Engineer: The target is a GFA family protein from Pseudomonadota, with this sequence: MSAGPVSATEQGAAPATATGRCLCGAVTFTAERPVRVSACHCAMCRRWSGGPYFVCEPENVTFAEGAPVGTYRSSDWAERGFCTRCGTALFYRLVETGAHYLNTFTIEDLGEPDFALQVFTDEKPGFYSFAEPTKCLTGPEIFAMFGAGEKDA

The starting design is a minibinder of 64 residues: GLRREILIYLRIMLLNLQKYKKEGRKEYLEMALKFMRITHERSKQDPELHREVIELMGFAAMKF

Co-folded model of the target and the binder:
């Protein structure tokens, strides 16, 4: 009677909706499948996640009912989420908009999203580098990027 | 004070970015960039606040 949902994923194409979980499995969620990944090297992200924070921002993030998600209000506008059972870092979230910046490695069957961007490379420790060619932005470059419109006057 | 002022500017910025993402009208993007610049400049007076603002701007840059 109640058959499980039809699984089309074994035919090669990744489904548009991805599932995710913390290390212990107590937190689960669904989200739009990410196609792009960034890395943040800032000191806050490195302290929090234990390395550069590999992050995606998919739409439609929905945590399973009762998932043991704890939060730490890291600024007046943002919180960082984690599993209260195993400590897995889950997200940085803008409280005003609800936007999630998810820990990429919580997403199951991730595939090969495009590693597109590194931010705060001026804060990256010198002992590692990634071989993949990406766009890299330092803190000042990020603000120069946003300030370009000011010069149009 | 300054932290409350910055929060107000960030709310304006984020609301306009959200509207731009949803509707695509360039006037929302222009308003968001205006308040992003204001926030950056005003936050320089408080190093801890400035660092928090910079972190948010880094996440915001991932959309561009």
């Amino acid at each position: 009677m109640s058959a499980g949902p039809v699984s089309a994923t074994e035919q090669g194409a990744a489904p548009a909706t991805a599932t995710g979980r913390c290390l212990c499995g107590a937190v689960t969620f669904t989200a739009e499948r990410p196609v792009r990944v960034s890395a943040c090297h800032c000191a806050m992200c490195r302290r929090w996640s234990g390395g550069p924070y590999f992050v995606c921002e998919p739409e439609n993030v929905t945590f399973a009912e009762g998932a043991p998600v704890g939060t730490y209000r890291s600024s007046d506008w943002a919180e960082r989420g984690f599993c209260t059972r195993c400590g897995t870092a889950l997200f940085y979230r803008l409280v005003e908009t609800g936007a999630h910046y998810l820990n990429t490695f919580t997403i199951e069957d991730l595939g090969e999203p495009d590693f597109a961007l590194q931010v705060f490379t001026d804060e990256k420790p010198g002992f590692y580098s990634f071989a993949e060619p990406t766009k890299c932005l330092t803190g000042p470059e990020i603000f120069a990027m946003f300030g370009a419109g000011e010069k149009d006057a | 004070g300054l932290r409350r002022e910055i929060l107000i500017y960030l709310r304006i910025m984020l609301l306009n970015l959200q509207k731009y993402k949803k509707e695509g009208r360039k006037e929302y993007l222009e308003m968001a960039l205006k308040f992003m610049r204001i926030t950056h400049e005003r936050s320089k007076q408080d190093p801890e606040l400035h660092r928090e603002v910079i972190e948010l701007m880094g996440f915001a840059a991932m959309k561009f």

What site does it occupy?

Analyst: A largely hydrophobic surface with charged edges. Binder helices 1 and 3 surround target W77, helix 2 lies against target F143 and F146, and helix 3 places F59 in a pocket lined by target C45, Y53, V55, Y92 and Y101. All structures and outcomes here are computed predictions, not measurements, and real binding may differ.

Engineer: How does the variant I54→Y/F59→L fare?

Analyst: It is predicted to bind worse than the start. Both mutations are on helix 3. Y54 keeps isoleucine's contacts with target F120 and F143 and adds G139. L59 still meets target Y92 and Y101 but loses C45, Y53 and V55. An underfilled pocket is a plausible cause, though the two mutations are not separated here.

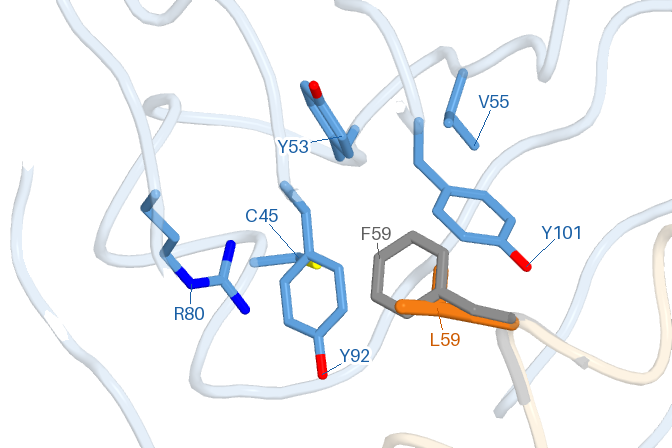
F59→L, with the old side chain in gray, the new one in orange, and target residues including C45, Y53, Y92 and Y101 in blue. Dashes in these pictures mark polar contacts in a single prediction; only those that persist from model to model count as bonds in the text.

Engineer: What about K63→G, at the end of helix 3?

Analyst: Predicted affinity is higher, and this becomes the current lead. K63 formed a salt bridge with target E57, whereas glycine only grazes target R36 and E57. Binder K21 now pairs with E57 instead, so the design may keep that charge interaction while shedding a long, flexible side chain.

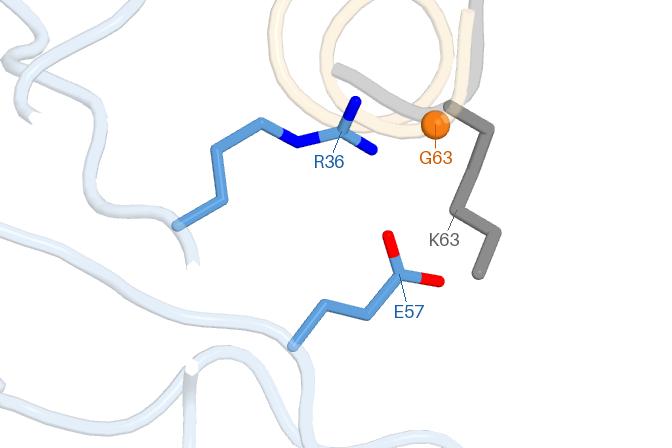
K63→G with target R36 and E57.

Engineer: With G63 carried forward, what does H40→I/M62→T do?

Analyst: Computed binding goes down sharply. On helix 2, H40 lay against target F143, while I40 meets target T97. On helix 3, M62 touched target S38, V55 and L117 and made a backbone hydrogen bond to R36, while T62 sits by target C45 and Y92. The binder has docked differently, so the old residues may have helped set its orientation, but neither mutation can be blamed alone.

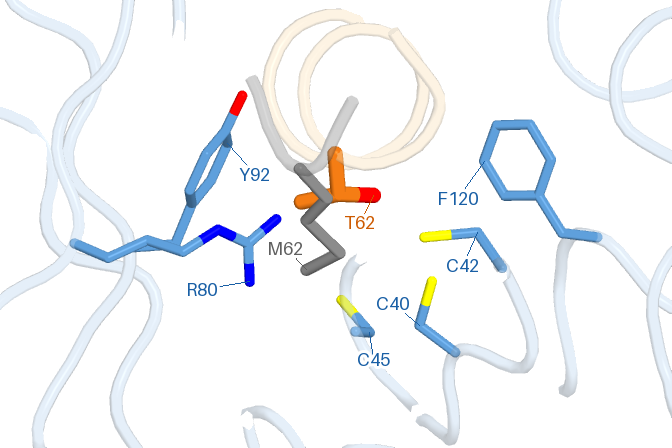
M62→T, with the old binder overlaid on the new pose near target C45, Y92 and F120.

Engineer: And L10→G/G63→K?

Analyst: That pair is disfavored by the calculation. Glycine on helix 1 gives up nearly all of L10's contact with target W77, and binder E52 and L56 lose target W77 and L94, respectively. K63 touches target Y101 and takes the E57 salt bridge back from binder K21. Since this also undoes a favored mutation, the cost of G10 itself is unclear.

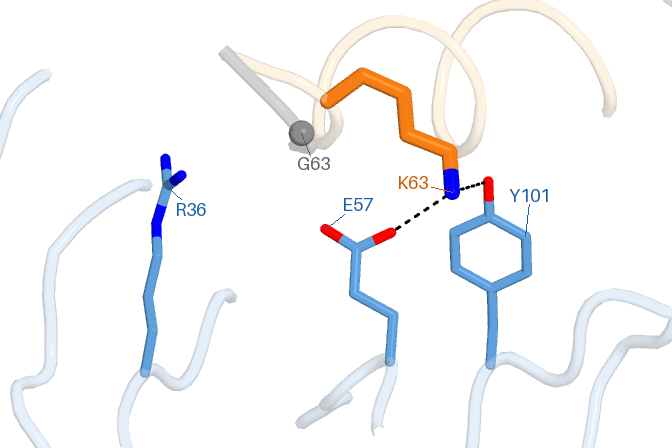
G63→K with target R36, E57 and Y101.

Engineer: What happens with L10→F alone?

Analyst: Predicted affinity is much lower. Phenylalanine rests on target W77 just as leucine did, while binder M57 gains target F146 and binder F59 loses target V55. These contacts hardly explain so large a drop. Perhaps a bulky, rigid ring beside W77 disturbs how the helices sit.

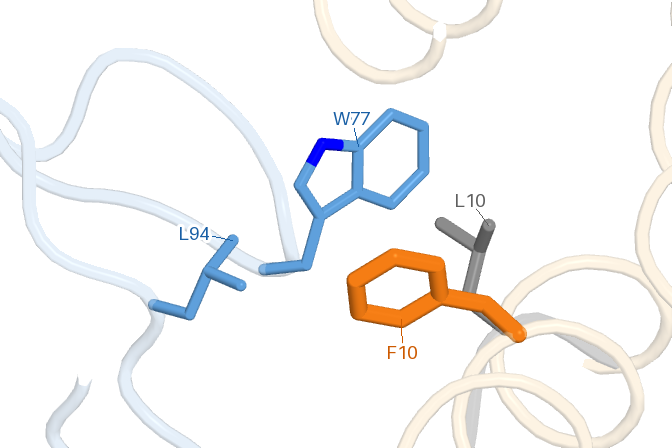
L10→F with target W77 and L94.

Engineer: How does M57→V/M62→Y, on helix 3, compare with the current lead?

Analyst: It is predicted to bind far worse. M57 reached target F143, but the shorter valine finds no lasting partner. Y62 keeps target V55 and adds Y101, losing S38, L117 and the backbone hydrogen bond to R36. The binder also shifts, with its I6, L14 and E52 losing target W77, L94 and S75, respectively. Methionine's flexible reach may matter at either position or both.

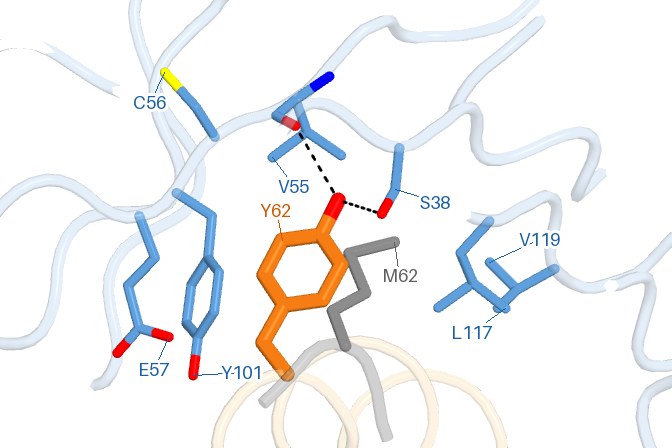
M62→Y with target S38, V55, Y101 and L117.

Engineer: What comes of M36→Y/G58→T?

Analyst: The calculation strongly disfavors it. On helix 2, Y36 keeps methionine's contact with target F146 and adds F143 and A148. On helix 3, T58 presses against target V119 and F120, which glycine only brushed. Yet binder V53 loses target W77, binder F59 loses target V55, and binder E52 approaches the similarly charged target D76. Added bulk at one or both positions may push helix 3 out of its fit.

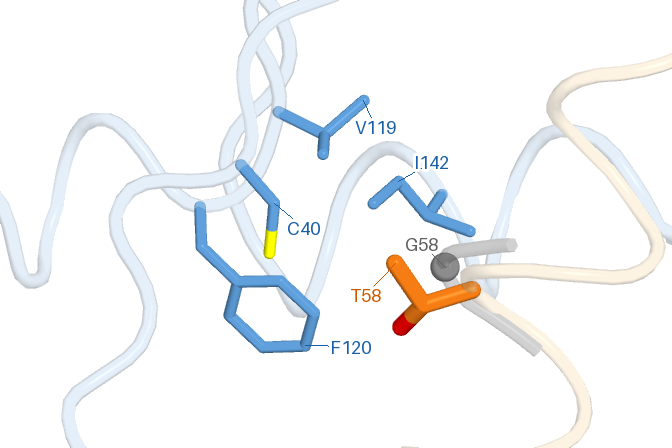
G58→T with target C40, V119, F120 and I142.

Engineer: And R37→S, on helix 2?

Analyst: Computed binding is about the same, so R37 stays. Arginine only skims target F146, G147 and E150 in the current lead, and serine skims F146 and G147. There was apparently little interaction to lose.

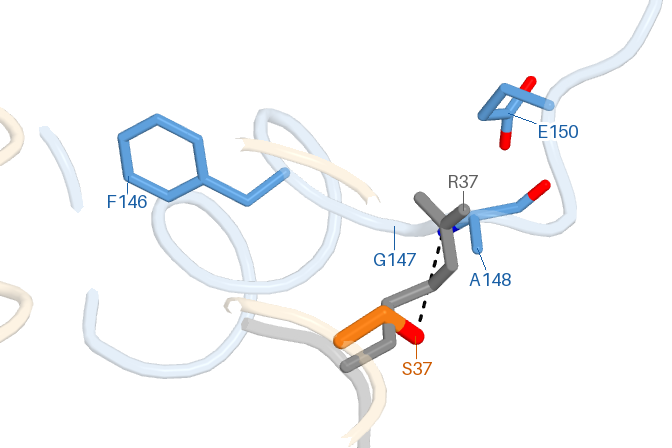
R37→S with target F146, G147, A148 and E150.

Engineer: What is the result for H40→Y/A60→L?

Analyst: Predicted affinity is much higher, and both mutations join G63 in the current lead. Y40 lies against target F143, as histidine did. On helix 3, A60 lightly touched target Y101, and leucine extends that light contact to L94 and F146. Binder A61 gains target M145, while binder F59 loses target V55. The larger side chains may fill out this hydrophobic region, but the modest contact changes neither explain the size of the gain nor show which mutation supplies it.

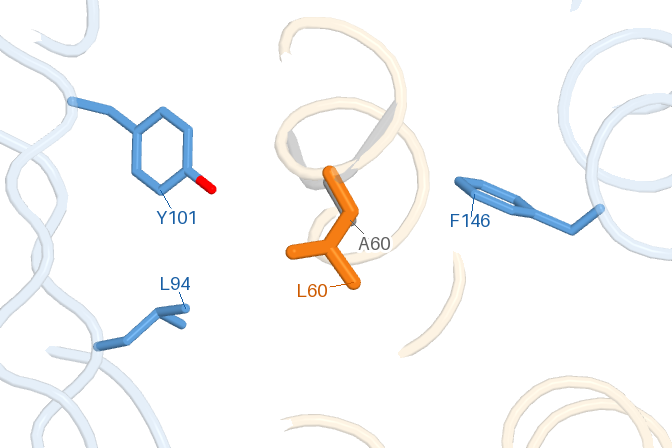
A60→L with target L94, Y101 and F146.

Engineer: From there, how does E55→K/L60→F do?

Analyst: Computed binding goes down steeply. E55, on helix 3, touched target M44 and formed a salt bridge with R80. Lysine trades these for target C42, F120 and a salt bridge with E123. F60 presses more firmly than leucine on target L94, Y101 and F146. A positive charge near target R80, crowding by the ring, or both could outweigh the new contacts.

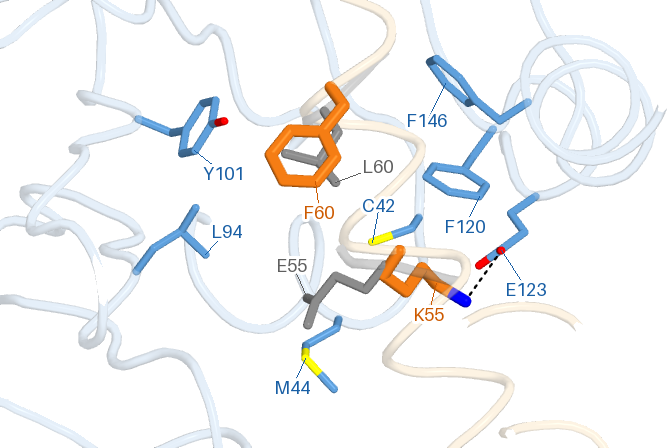
E55→K/L60→F with target C42, M44, L94, Y101, F120, E123 and F146.

Engineer: What about E52→I/I54→Y, both on helix 3?

Analyst: This variant is predicted to bind worse. I52 retains glutamate's contacts with target S75 and W77 and adds M44. Y54 retains target F120 and adds G139, hydrogen bonding to its backbone. Those apparent gains leave the decline unexplained. Y54 has now appeared in two disfavored pairs, though in neither was its effect isolated.

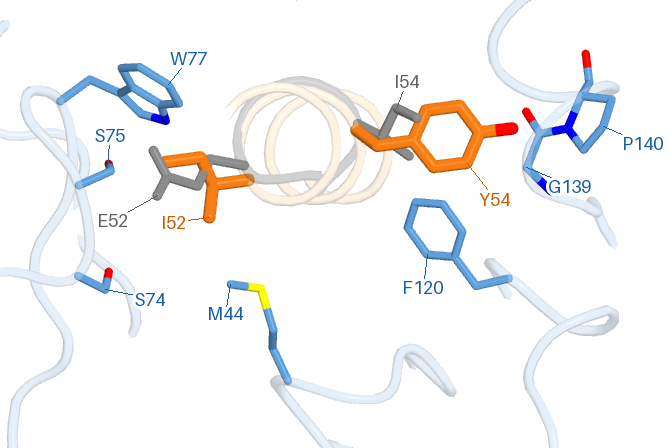
E52→I/I54→Y with target M44, S75, W77, F120 and G139.

Engineer: How does L10→I/E55→W turn out?

Analyst: It is favored by the calculation and becomes the current lead. I10 keeps leucine's contact with target W77. W55 gives up the salt bridge to target R80 but spreads across C42, A43, M44, F120 and E123, with a hydrogen bond to E123. Binder E52 loses target S75, and binder A61 loses target M145. Tryptophan's broad ring and NH donor plausibly suit this patch, although I10 may also contribute.

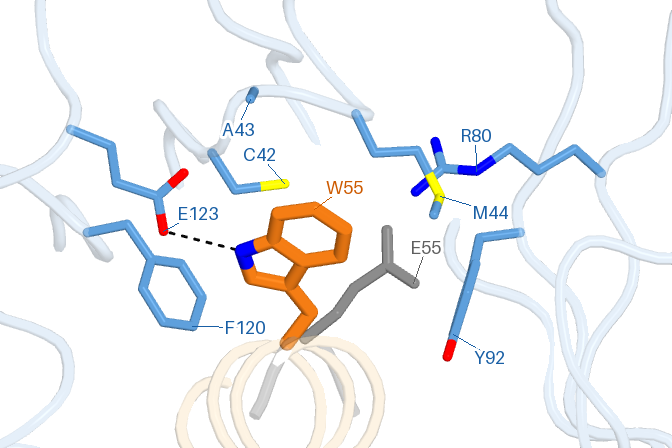
E55→W with target C42, A43, M44, R80, F120 and E123.

Engineer: With those two kept, what does L33→S/L60→F give?

Analyst: Lower predicted affinity. L33, on helix 2, rested on target F146 and E150, whereas serine scarcely reaches F146. F60, like leucine, only grazes target L94, Y101 and F146. Binder R37 swaps the salt bridge it now has with target E150 for a hydrogen bond to the F146 backbone. Binder A61 gains target I142 and M145, but binder L14 and F59 lose target L94 and C45. Reduced hydrophobic cover on F146 may be responsible, or the larger residue at 60.

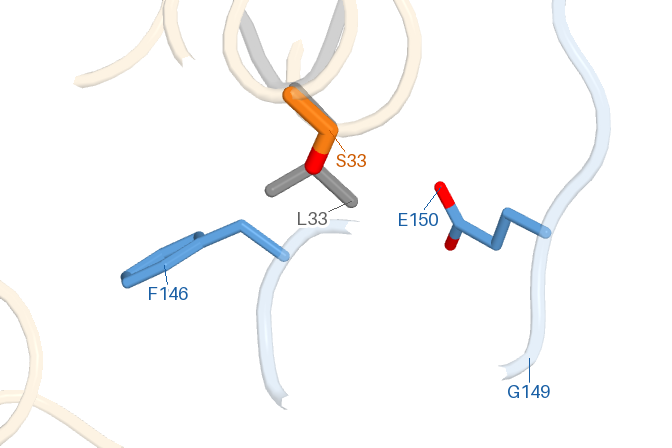
L33→S with target F146, G149 and E150.

Engineer: And R11→I/M36→S?

Analyst: Predicted affinity is essentially unchanged, and neither is kept. On helix 1, I11 still touches target E96 but cannot make arginine's salt bridge. S36 maintains methionine's contact with target F146, while binder L60 and A61 gain target F146 and M145, respectively. Either the old side chains contribute little, or losses and gains cancel.

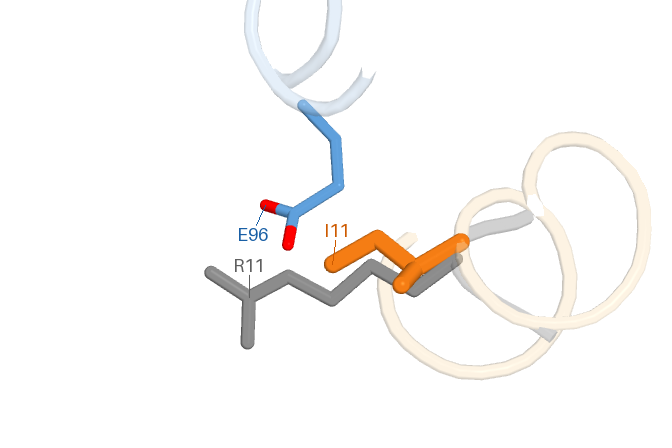
R11→I with target E96.

Engineer: What does L60→I do by itself?

Analyst: It is predicted to bind about equally well, so L60 remains. Isoleucine settles against target F146, where leucine only brushed L94, Y101 and F146. Meanwhile binder M57 loses F146, suggesting that one hydrophobic contact simply replaces another.

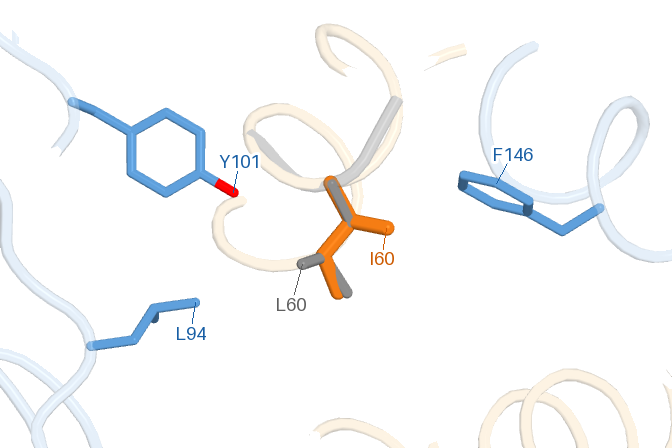
L60→I with target L94, Y101 and F146.

Engineer: How about F59→L as a single mutation?

Analyst: Computed binding goes down a great deal. Phenylalanine spans target C45, Y53, Y92 and Y101, while leucine reaches only Y92 and Y101. This time the loss belongs to position 59 alone. The tyrosine-rich pocket probably needs the size and flat face of an aromatic ring, which leucine lacks despite being hydrophobic.

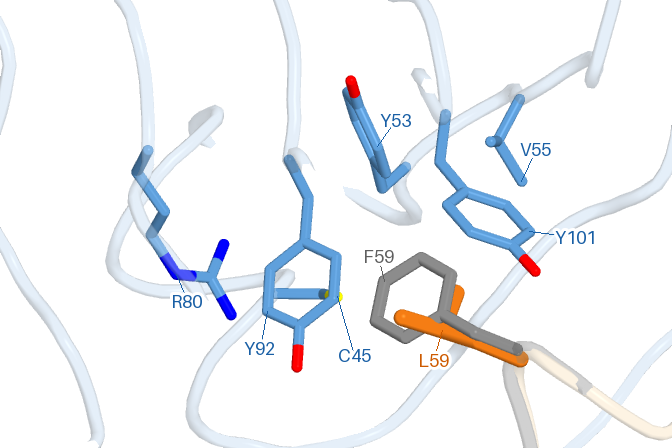
F59→L with target C45, Y53, Y92 and Y101.

Engineer: And M57→I?

Analyst: The calculation disfavors it. Methionine lies against target F143 and F146, while isoleucine keeps F146 but exchanges F143 for I142. Valine also lost F143 in the earlier pair, which suggests that side chains branching near the backbone lack the reach this position needs.

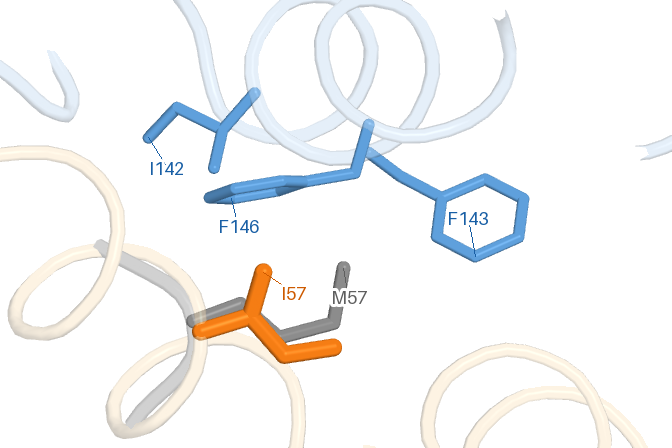
M57→I with target I142, F143 and F146.

Engineer: Which design comes out best overall?

Analyst: The one carrying L10→I/H40→Y/E55→W/A60→L/K63→G. It is predicted to bind far better than the start, and its interface is modelled with confidence. Its sequence is: GLRREILIYIRIMLLNLQKYKKEGRKEYLEMALKFMRITYERSKQDPELHREVIWLMGFLAMGF

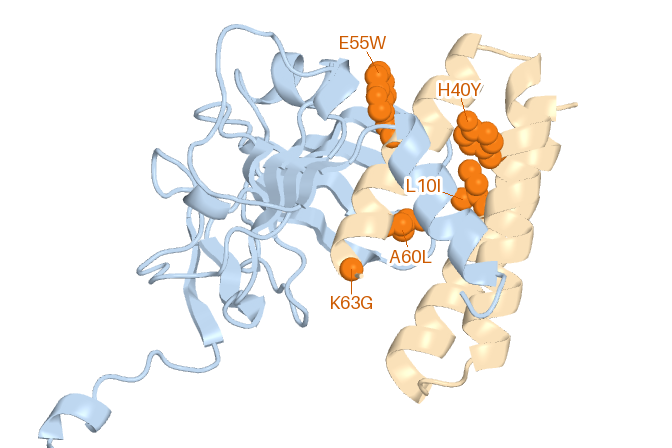
The whole final complex, with the target in pale blue, the binder in pale orange, and side chains that differ from the start as orange spheres.

Engineer: So what does this target want from a binder?

Analyst: The predictions favor a closely fitted hydrophobic face on binder helix 3. The clearest evidence supports aromatic F59 in the pocket of target C45, Y53, Y92 and Y101, flexible M57 against target F143 and F146, and glycine over lysine at 63. Paired mutations support W55 between target M44, F120 and E123, an aliphatic residue at 10 beside target W77, Y40 on target F143, and leucine at 60, where isoleucine does about as well. Binder L33, G58 and M62 seem worth keeping, though each was changed only in a pair, while positions 11, 36 and 37 tolerated smaller residues.

The predictions disfavor phenylalanine at 10, leucine at 59 and isoleucine at 57. With less certainty, they also argue against tyrosine at 54, lysine at 55 and phenylalanine at 60. Extra contacts often came with lower predicted affinity, so the calculation appears to favor added bulk only where the surrounding interface has room for it.